Editing a nanobody against an archaeal exosome protein

The target is an exosome protein from Archaea, or possibly one domain of it. The site is a largely helical surface bordered by loops, where a tryptophan lies among charged and nonpolar side chains.

Target sequence: MGVHGGEWRVHASAVDDIQVIEDSLAWLSGDITSVSTQKDKSALGAPMFTIISKMTAKQSIFSLGRLQSESVKQILDSGLESRIDEDKFLHLRIDLDALCRGEGEISVDKNAMVAKGRFKLEVYPGQSVNEVAMGIFEDLRDK

Starting nanobody (VHH): QVQLVESGGGLVQPGRSLRLSCAASGYTISYSLMAWYRQAPGKQRELVAGIFPRGSTYYADSVKGRFTISRDNGKNTVYLQMNSLKPEDTAVYYCNVIGAGYWGQGTQVTVSS

Modelled complex:
């Protein structure tokens, strides 16, 4: 599998279509019951929403399979070291507008609204973190 | 074997309506993101509308307010209600299971005086 689990997270405001975001994350995770929405307020009192889909190891691999072929290729071409933190989490950003149209597209625009993915990598002693992550994406490419 | 069969296309005058159907067999669509695409001669295939398993919908700007996607999971069928048709809507319309790569053969819609 290569992962222990993961999550997708969207921070949204009252001007966003929360129901569409929820439905898109449910689709992305493959589990309609995995999505939760927390309503909060900003420091200025405006409604803010945190929409989260938490995933098992199997759901995480399924969800990564929702990425477009072009995005998988882009990730492999650019490498994975910059997307992995010191705690062995793989971080991904997918374009929110595209996701809400059923497209798993990696975002290259740091100003765009995104769904943030975080996946805990399963790394055995003697393996490199990068090799584990590359293996996951090579399998996705070869599907 | 998976099969998507589109129907309901035809020749109509501008301003009229058509209802397209996409019947699936060999595949249960209940948990799938279903979409309609269209392709006019000499143009690339473009998204028209989609419907998530949980019911949210999205539309291309060019059809927003005129077209409505819906589904009937009991009949394993997706629909596209097309109102206020324009000559620009002339195309072959395709049903698709997003992510699974299943496509129908298409149904022709022609809007002409």
């Amino acid at each position: 599998m290569g992962v222990h689990g993961g999550e997708w997270r969207v921070h949204a405001s009252a001007v966003d279509d929360i129901q569409v975001i929820e439905d898109s994350l449910a689709w992305l995770s493959g589990d309609i019951t995995s999505v939760s929405t927390q309503k909060d307020k900003s420091a200025l009192g405006a409604p803010m929403f945190t929409i989260i889909s938490k995933m098992t190891a199997k759901q995480s691999i399924f969800s990564l399979g929702r990425l477009q072929s072009e995005s998988v290729k882009q990730i492999l071409d650019s490498g994975l070291e910059s997307r992995i933190d010191e705690d062995k989490f793989l971080h991904l950003r997918i374009d929110l507008d595209a996701l809400c149209r059923g497209e798993g597209e990696i975002s290259v625009d740091k100003n765009a609204m995104v769904a943030k993915g975080r996946f805990k990598l399963e790394v055995y002693p003697g393996q490199s973190v990068n090799e584990v992550a590359m293996g996951i994406f090579e399998d996705l490419r070869d599907k | 074997q998976v099969q998507l069969v589109e129907s309901g296309g035809g020749l109509v005058q501008p301003g009229r309506s058509l209802r397209l159907s996409c019947a699936a067999s060999g595949y249960t669509i209940s948990y799938s993101l279903m979409a309609w695409y269209r392709q006019a001669p000499g143009k690339q295939r473009e998204l028209v509308a989609g419907i998530f398993p949980r019911g949210s919908t999205y539309y291309a700007d060019s059809v927003k307010g005129r077209f409505t996607i819906s589904r009937d999971n009991g009949k394993n069928t997706v629909y596209l209600q097309m109102n206020s048709l324009k000559p620009e809507d002339t195309a072959v319309y395709y049903c698709n299971v997003i992510g699974a790569g299943y496509w129908g053969q298409g149904t022709q819609v022609t809007v002409s005086s």

All structures and binding effects here are model predictions, and experiments might show something different. Numbering runs sequentially along each chain, without an antibody scheme. The starting nanobody meets target Asp23, Trp27 and their neighbours mainly through its CDR2 loop. Each mutant is made from the current lead, initially this starting design, and its edits carry forward only if it comes out ahead.

R54P replaces a CDR2 arginine that forms a salt bridge with target Asp23 and a hydrogen bond to the backbone of target Ile32. The predicted effect is strongly negative. No reliable pose emerges; proline can make neither interaction and may also distort the loop.

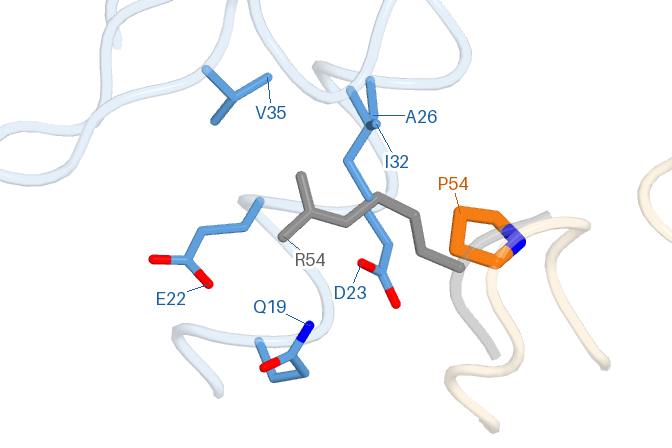
R54P near target Asp23 and Ile32, with the old side chain in gray, the new one in orange and target residues in blue. Throughout, dashed lines are the polar contacts of just the one model drawn; the discussion ignores those that don't recur across predictions.

L33F and S56M change a CDR1 leucine resting on target Trp27 and Gly102, and a CDR2 serine that touches target Val20 and hydrogen-bonds to Asp23 through both backbone and side chain. The mutant comes out far behind in the prediction. Its placement is uncertain, and although losing the serine hydroxyl is a plausible cause, the edits cannot be separated.

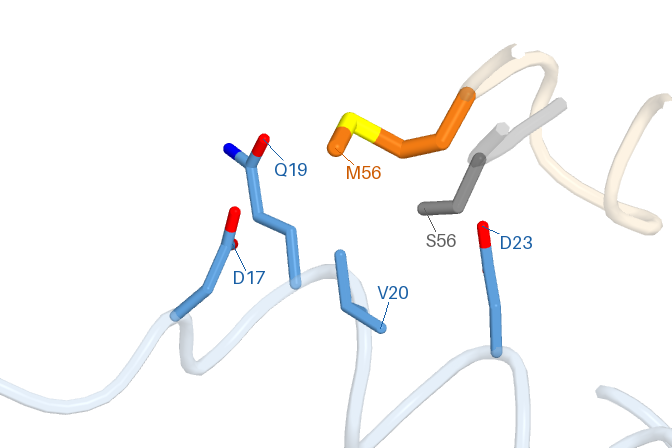
S56M beside target Val20 and Asp23.

L33F is next paired with Y58F, at a CDR2 tyrosine that lies against target Arg101 and hydrogen-bonds to its backbone. The pair is predicted to be highly deleterious. Phenylalanine lacks the tyrosine hydroxyl, but without a dependable pose the cause stays open.

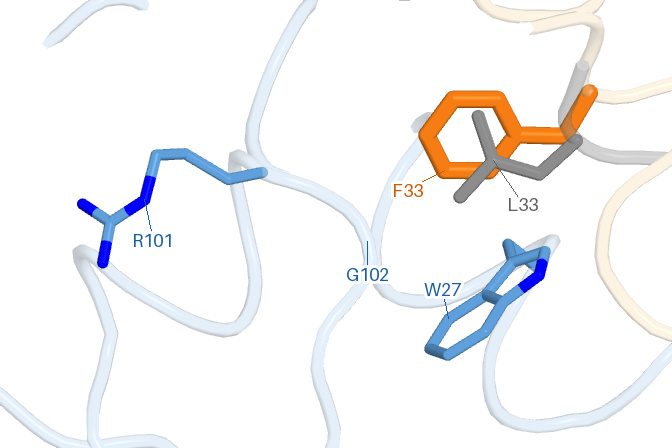
L33F with target Trp27, Arg101 and Gly102.

F52I and Y58R alter that tyrosine and binder Phe52, which nestles among target Asp23, Ser24, Trp27 and Cys100. In the prediction this mutant falls far behind, with no settled binding mode. Isoleucine may fill the ring's space poorly, or the new arginine may be repelled by target Arg101.

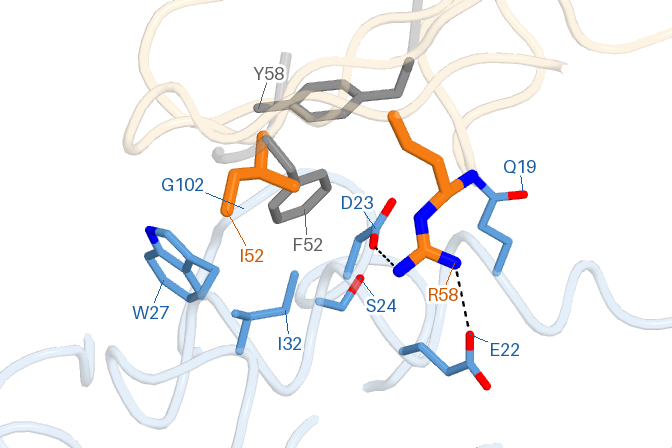
F52I and Y58R, with target residues including Asp23, Trp27 and Gly102.

F52W enlarges the same phenylalanine, while G99P replaces a CDR3 glycine that only grazes target Arg66. A large negative effect is predicted, and the complex is poorly defined. Crowding by the larger ring and stiffening of CDR3 are both possible.

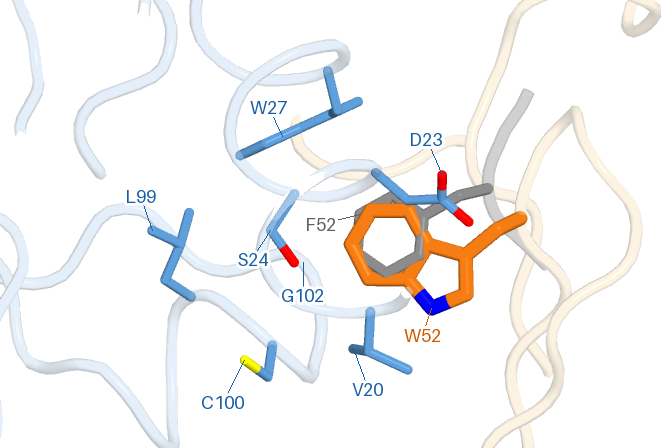
F52W among target Asp23, Ser24, Trp27 and Cys100.

G99F alone puts an aromatic ring on that glycine near target Arg66. It is predicted to be severely deleterious. No trustworthy contacts can be read, but the position probably has little room for so large a group.

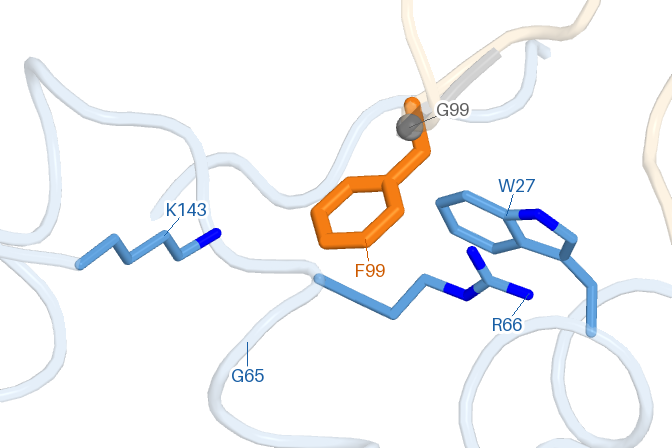
G99F near target Trp27 and Arg66.

R54Q trades the arginine contacting target Asp23 and Ile32 for a neutral amide. The prediction puts it far behind the current lead, with no clear docking position. Glutamine can donate hydrogen bonds, so polarity apparently is not enough without arginine's reach or charge.

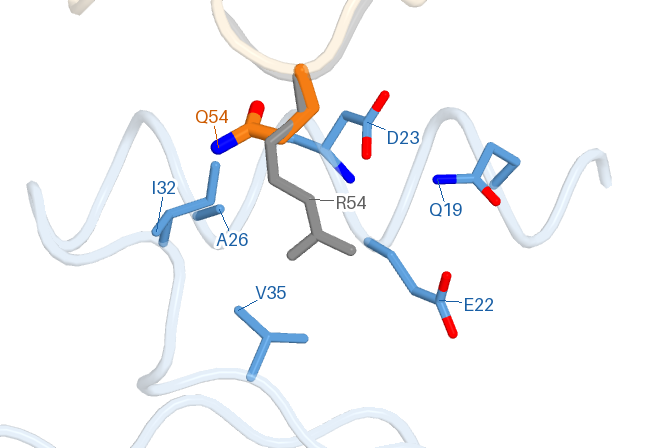
R54Q laid onto the earlier design's pose, near target Asp23 and Ile32.

L33I and Y58V put beta-branched residues in place of the leucine on target Trp27 and the tyrosine on target Arg101. Their joint predicted effect is sharply negative. The pose is unresolved; valine may be too short to stand in for tyrosine, though the isoleucine could also contribute.

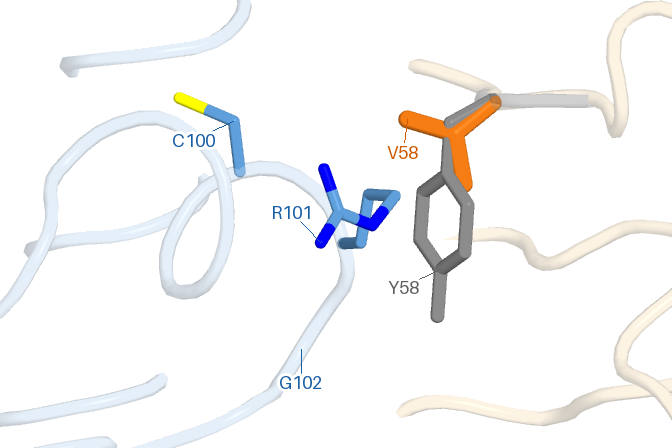
Y58V superimposed on the earlier design's pose, beside target Cys100, Arg101 and Gly102.

P53F and G99Q replace the CDR2 proline lying on target Trp27 and the glycine near target Arg66. This mutant ends up far behind in the prediction. Binder Phe53 now meets target Ala26 instead, while Gln99 touches and hydrogen-bonds to target Arg66. Losing the proline's tryptophan contact or its hold on loop shape may outweigh the new bond, or glutamine may carry its own cost.

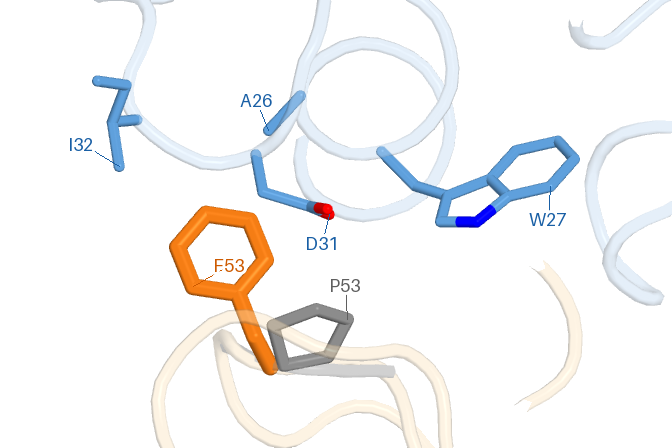
P53F beside target Ala26 and Trp27.

L33W swaps the leucine on target Trp27 and Gly102 for the largest aromatic residue. The edit is predicted to be very deleterious. No convincing pose remains, perhaps because a double ring is more than this space can hold.

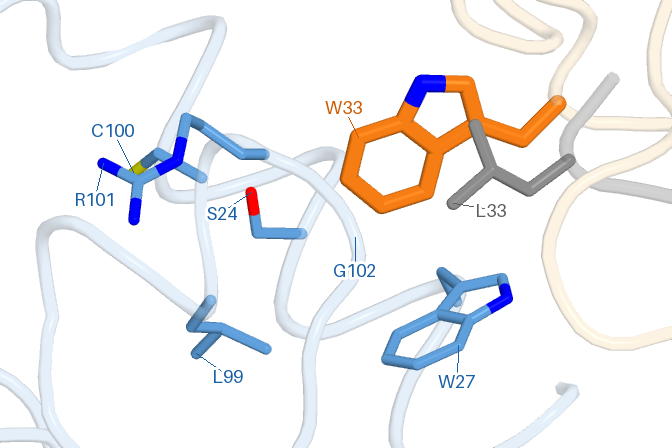
L33W with target Trp27, Cys100, Arg101 and Gly102.

L33Y and S56Y place tyrosines at that leucine and at the serine bonded to target Asp23. The predicted effect is heavily negative, and the binder's position is uncertain. A bulky residue 56 could disrupt the close approach to the aspartate, and a hydroxyl at 33 might lack a partner.

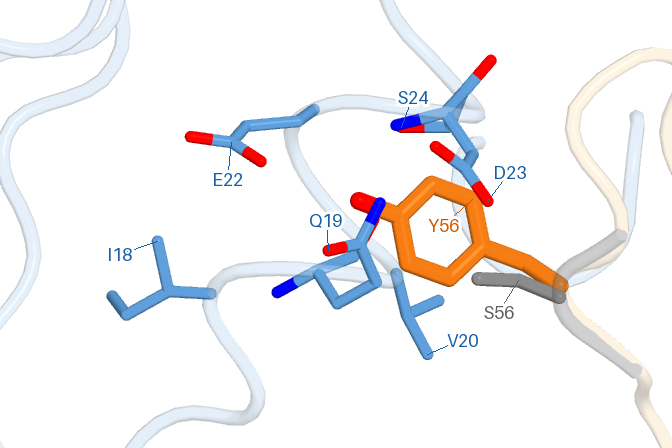
S56Y overlaid on the earlier design's pose, near target Gln19, Val20 and Asp23.

I98H and G99A both lie in CDR3, where Ile98 only brushes target Trp27, Arg66 and Gly102, and Gly99 skims Arg66. The mutant comes out ahead in the prediction and becomes the current lead. Binder His98 rests against target Trp27 and hydrogen-bonds to Glu103 and the Gly102 backbone, while Ala99 makes only faint contact with target Trp27 and Arg66. Histidine's ring nitrogens probably suit this polar loop better than a hydrocarbon does, although neither edit is tested alone.

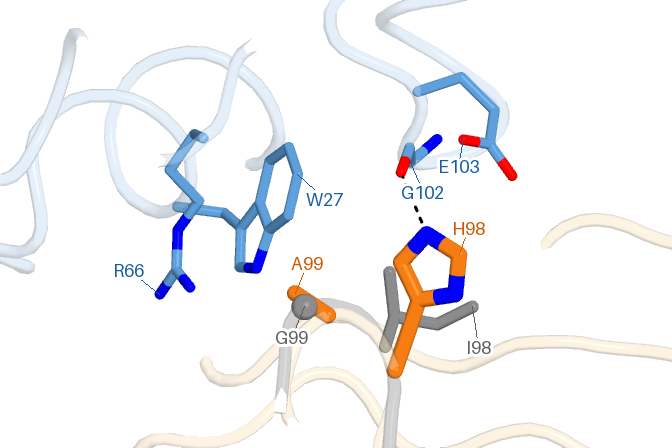
I98H and G99A with target Trp27, Arg66, Gly102 and Glu103.

L33F is now made by itself on this lead, where the leucine contacts only target Trp27. It is predicted to be beneficial, and joins His98 and Ala99 in the current lead. Phe33 spans target Trp27, Arg101 and Gly102, and framework Leu47 gains contact with Arg101. Binder Tyr58 loses its hydrogen bond to the target, and His98 its contact with Trp27. A single flat ring seems to cover this patch better than leucine. The earlier losses involving L33F may therefore reflect the accompanying edits or the different CDR3.

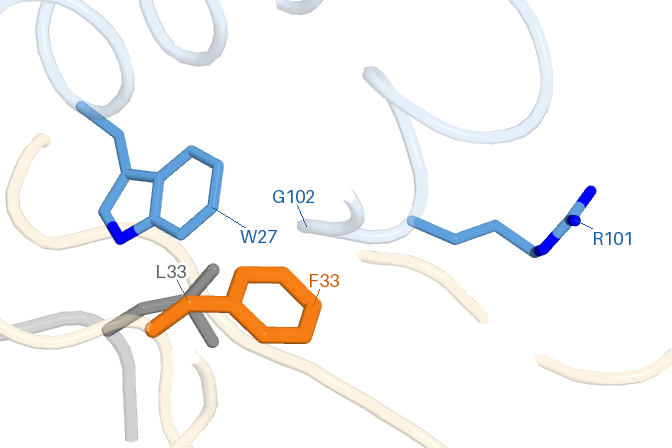
L33F beside target Trp27, Arg101 and Gly102.

F33L and M34I take that ring off target Trp27, Arg101 and Gly102 and change the adjacent CDR1 methionine, which has no lasting target contact. Together they have a strongly negative predicted effect. Leu33 no longer reaches Arg101 and Ile34 makes no consistent contact, though binder Ser56 and Tyr58 gain hydrogen bonds to the backbones of target Gln19 and Arg101, respectively. The missing ring likely explains part of the drop, and isoleucine may disturb the nanobody's own packing.

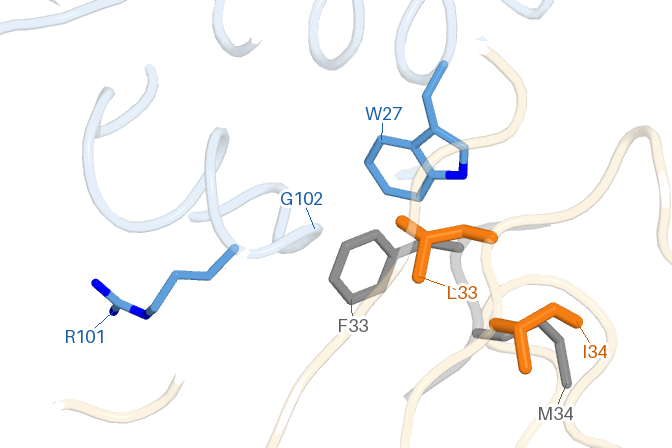
F33L and M34I with target Trp27, Arg101 and Gly102.

F52N and G55I replace the phenylalanine set among target Asp23, Ser24, Trp27, Cys100 and now Gly102, and a CDR2 glycine that lightly touches Asp23. The mutant lands far behind in the prediction and has no reliable pose. Asparagine gives up a broad nonpolar face and isoleucine may strain the turn, either of which could be responsible.

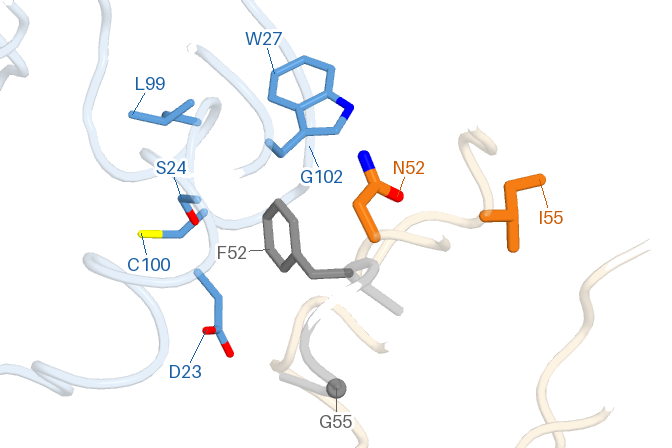
F52N and G55I near target Asp23, Ser24, Trp27 and Cys100.

F52Y adds a hydroxyl to that central ring, and S56F replaces the serine against target Val20 and Asp23. The combination is predicted to be highly deleterious. Its contacts are undetermined, but both positions may be too confined for extra bulk, and phenylalanine cannot supply the serine's side-chain bond.

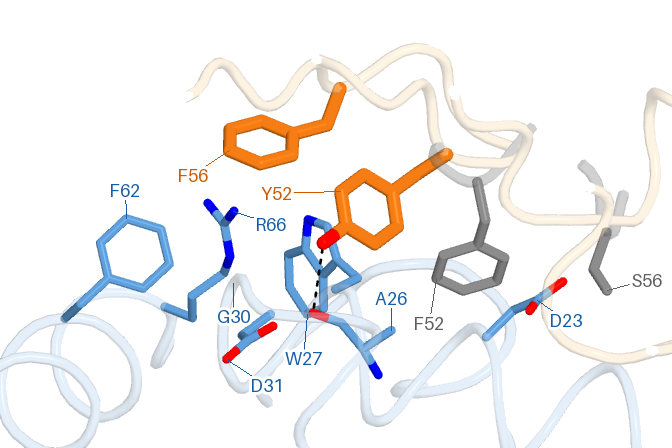
F52Y and S56F, with target residues including Asp23, Ala26 and Trp27.

F52L and S56R change the same pair, the ring on target Trp27 and the hydroxyl bonded to target Asp23. The prediction places this mutant far behind, without a well-defined complex. Leucine may cover too little surface, and arginine, despite a charge that complements aspartate, may not fit where serine does.

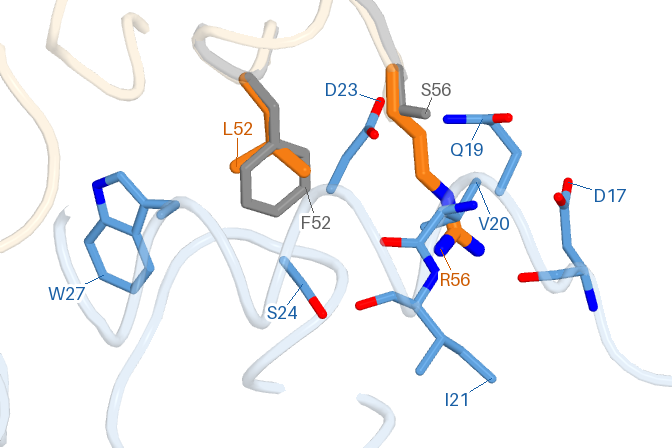
F52L and S56R laid onto the earlier design's pose, near target Val20, Asp23 and Trp27.

R54M replaces the arginine that, in the current lead, lies along target Asp23 and Ile32 and hydrogen-bonds to the Ile32 backbone. The predicted effect is large and negative. Methionine still touches both residues but makes no hydrogen bond, and binder His98 loses its bond to target Gly102. A long side chain thus seems insufficient without the charged, hydrogen-bonding tip.

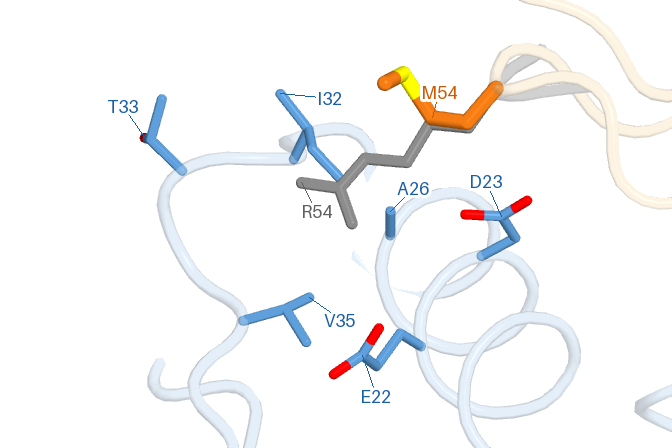
R54M beside target Asp23 and Ile32.

The best design overall carries L33F, I98H and G99A. It comes out far ahead of the start in the prediction, with a confidently modelled interface.

Final sequence: QVQLVESGGGLVQPGRSLRLSCAASGYTISYSFMAWYRQAPGKQRELVAGIFPRGSTYYADSVKGRFTISRDNGKNTVYLQMNSLKPEDTAVYYCNVHAAGYWGQGTQVTVSS

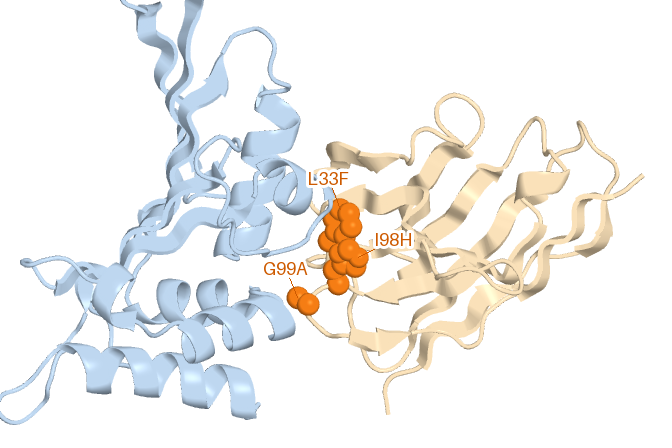
The whole final complex, with the target in pale blue, the binder in pale orange and side chains that differ from the start as orange spheres.

For this target, the predictions favor a binder that keeps its CDR2 core: Phe52 and Pro53 as nonpolar rings against target Trp27, Arg54 reaching along target Asp23 to the Ile32 backbone, and a small Ser56 hydrogen-bonding to Asp23. Binder Tyr58 and Leu47 provide packing against target Arg101. Within CDR2 the case is most direct for Arg54, since the other edited positions change only in pairs.

Around that core, they favor phenylalanine at binder position 33, and histidine at 98 facing target Gly102 and Glu103, together with a small alanine at 99 beside target Arg66. They disfavor proline, glutamine or methionine at 54, tryptophan at 33 and phenylalanine at 99, and, less certainly, bulk at 56 or replacement of Phe52, Pro53 or Tyr58.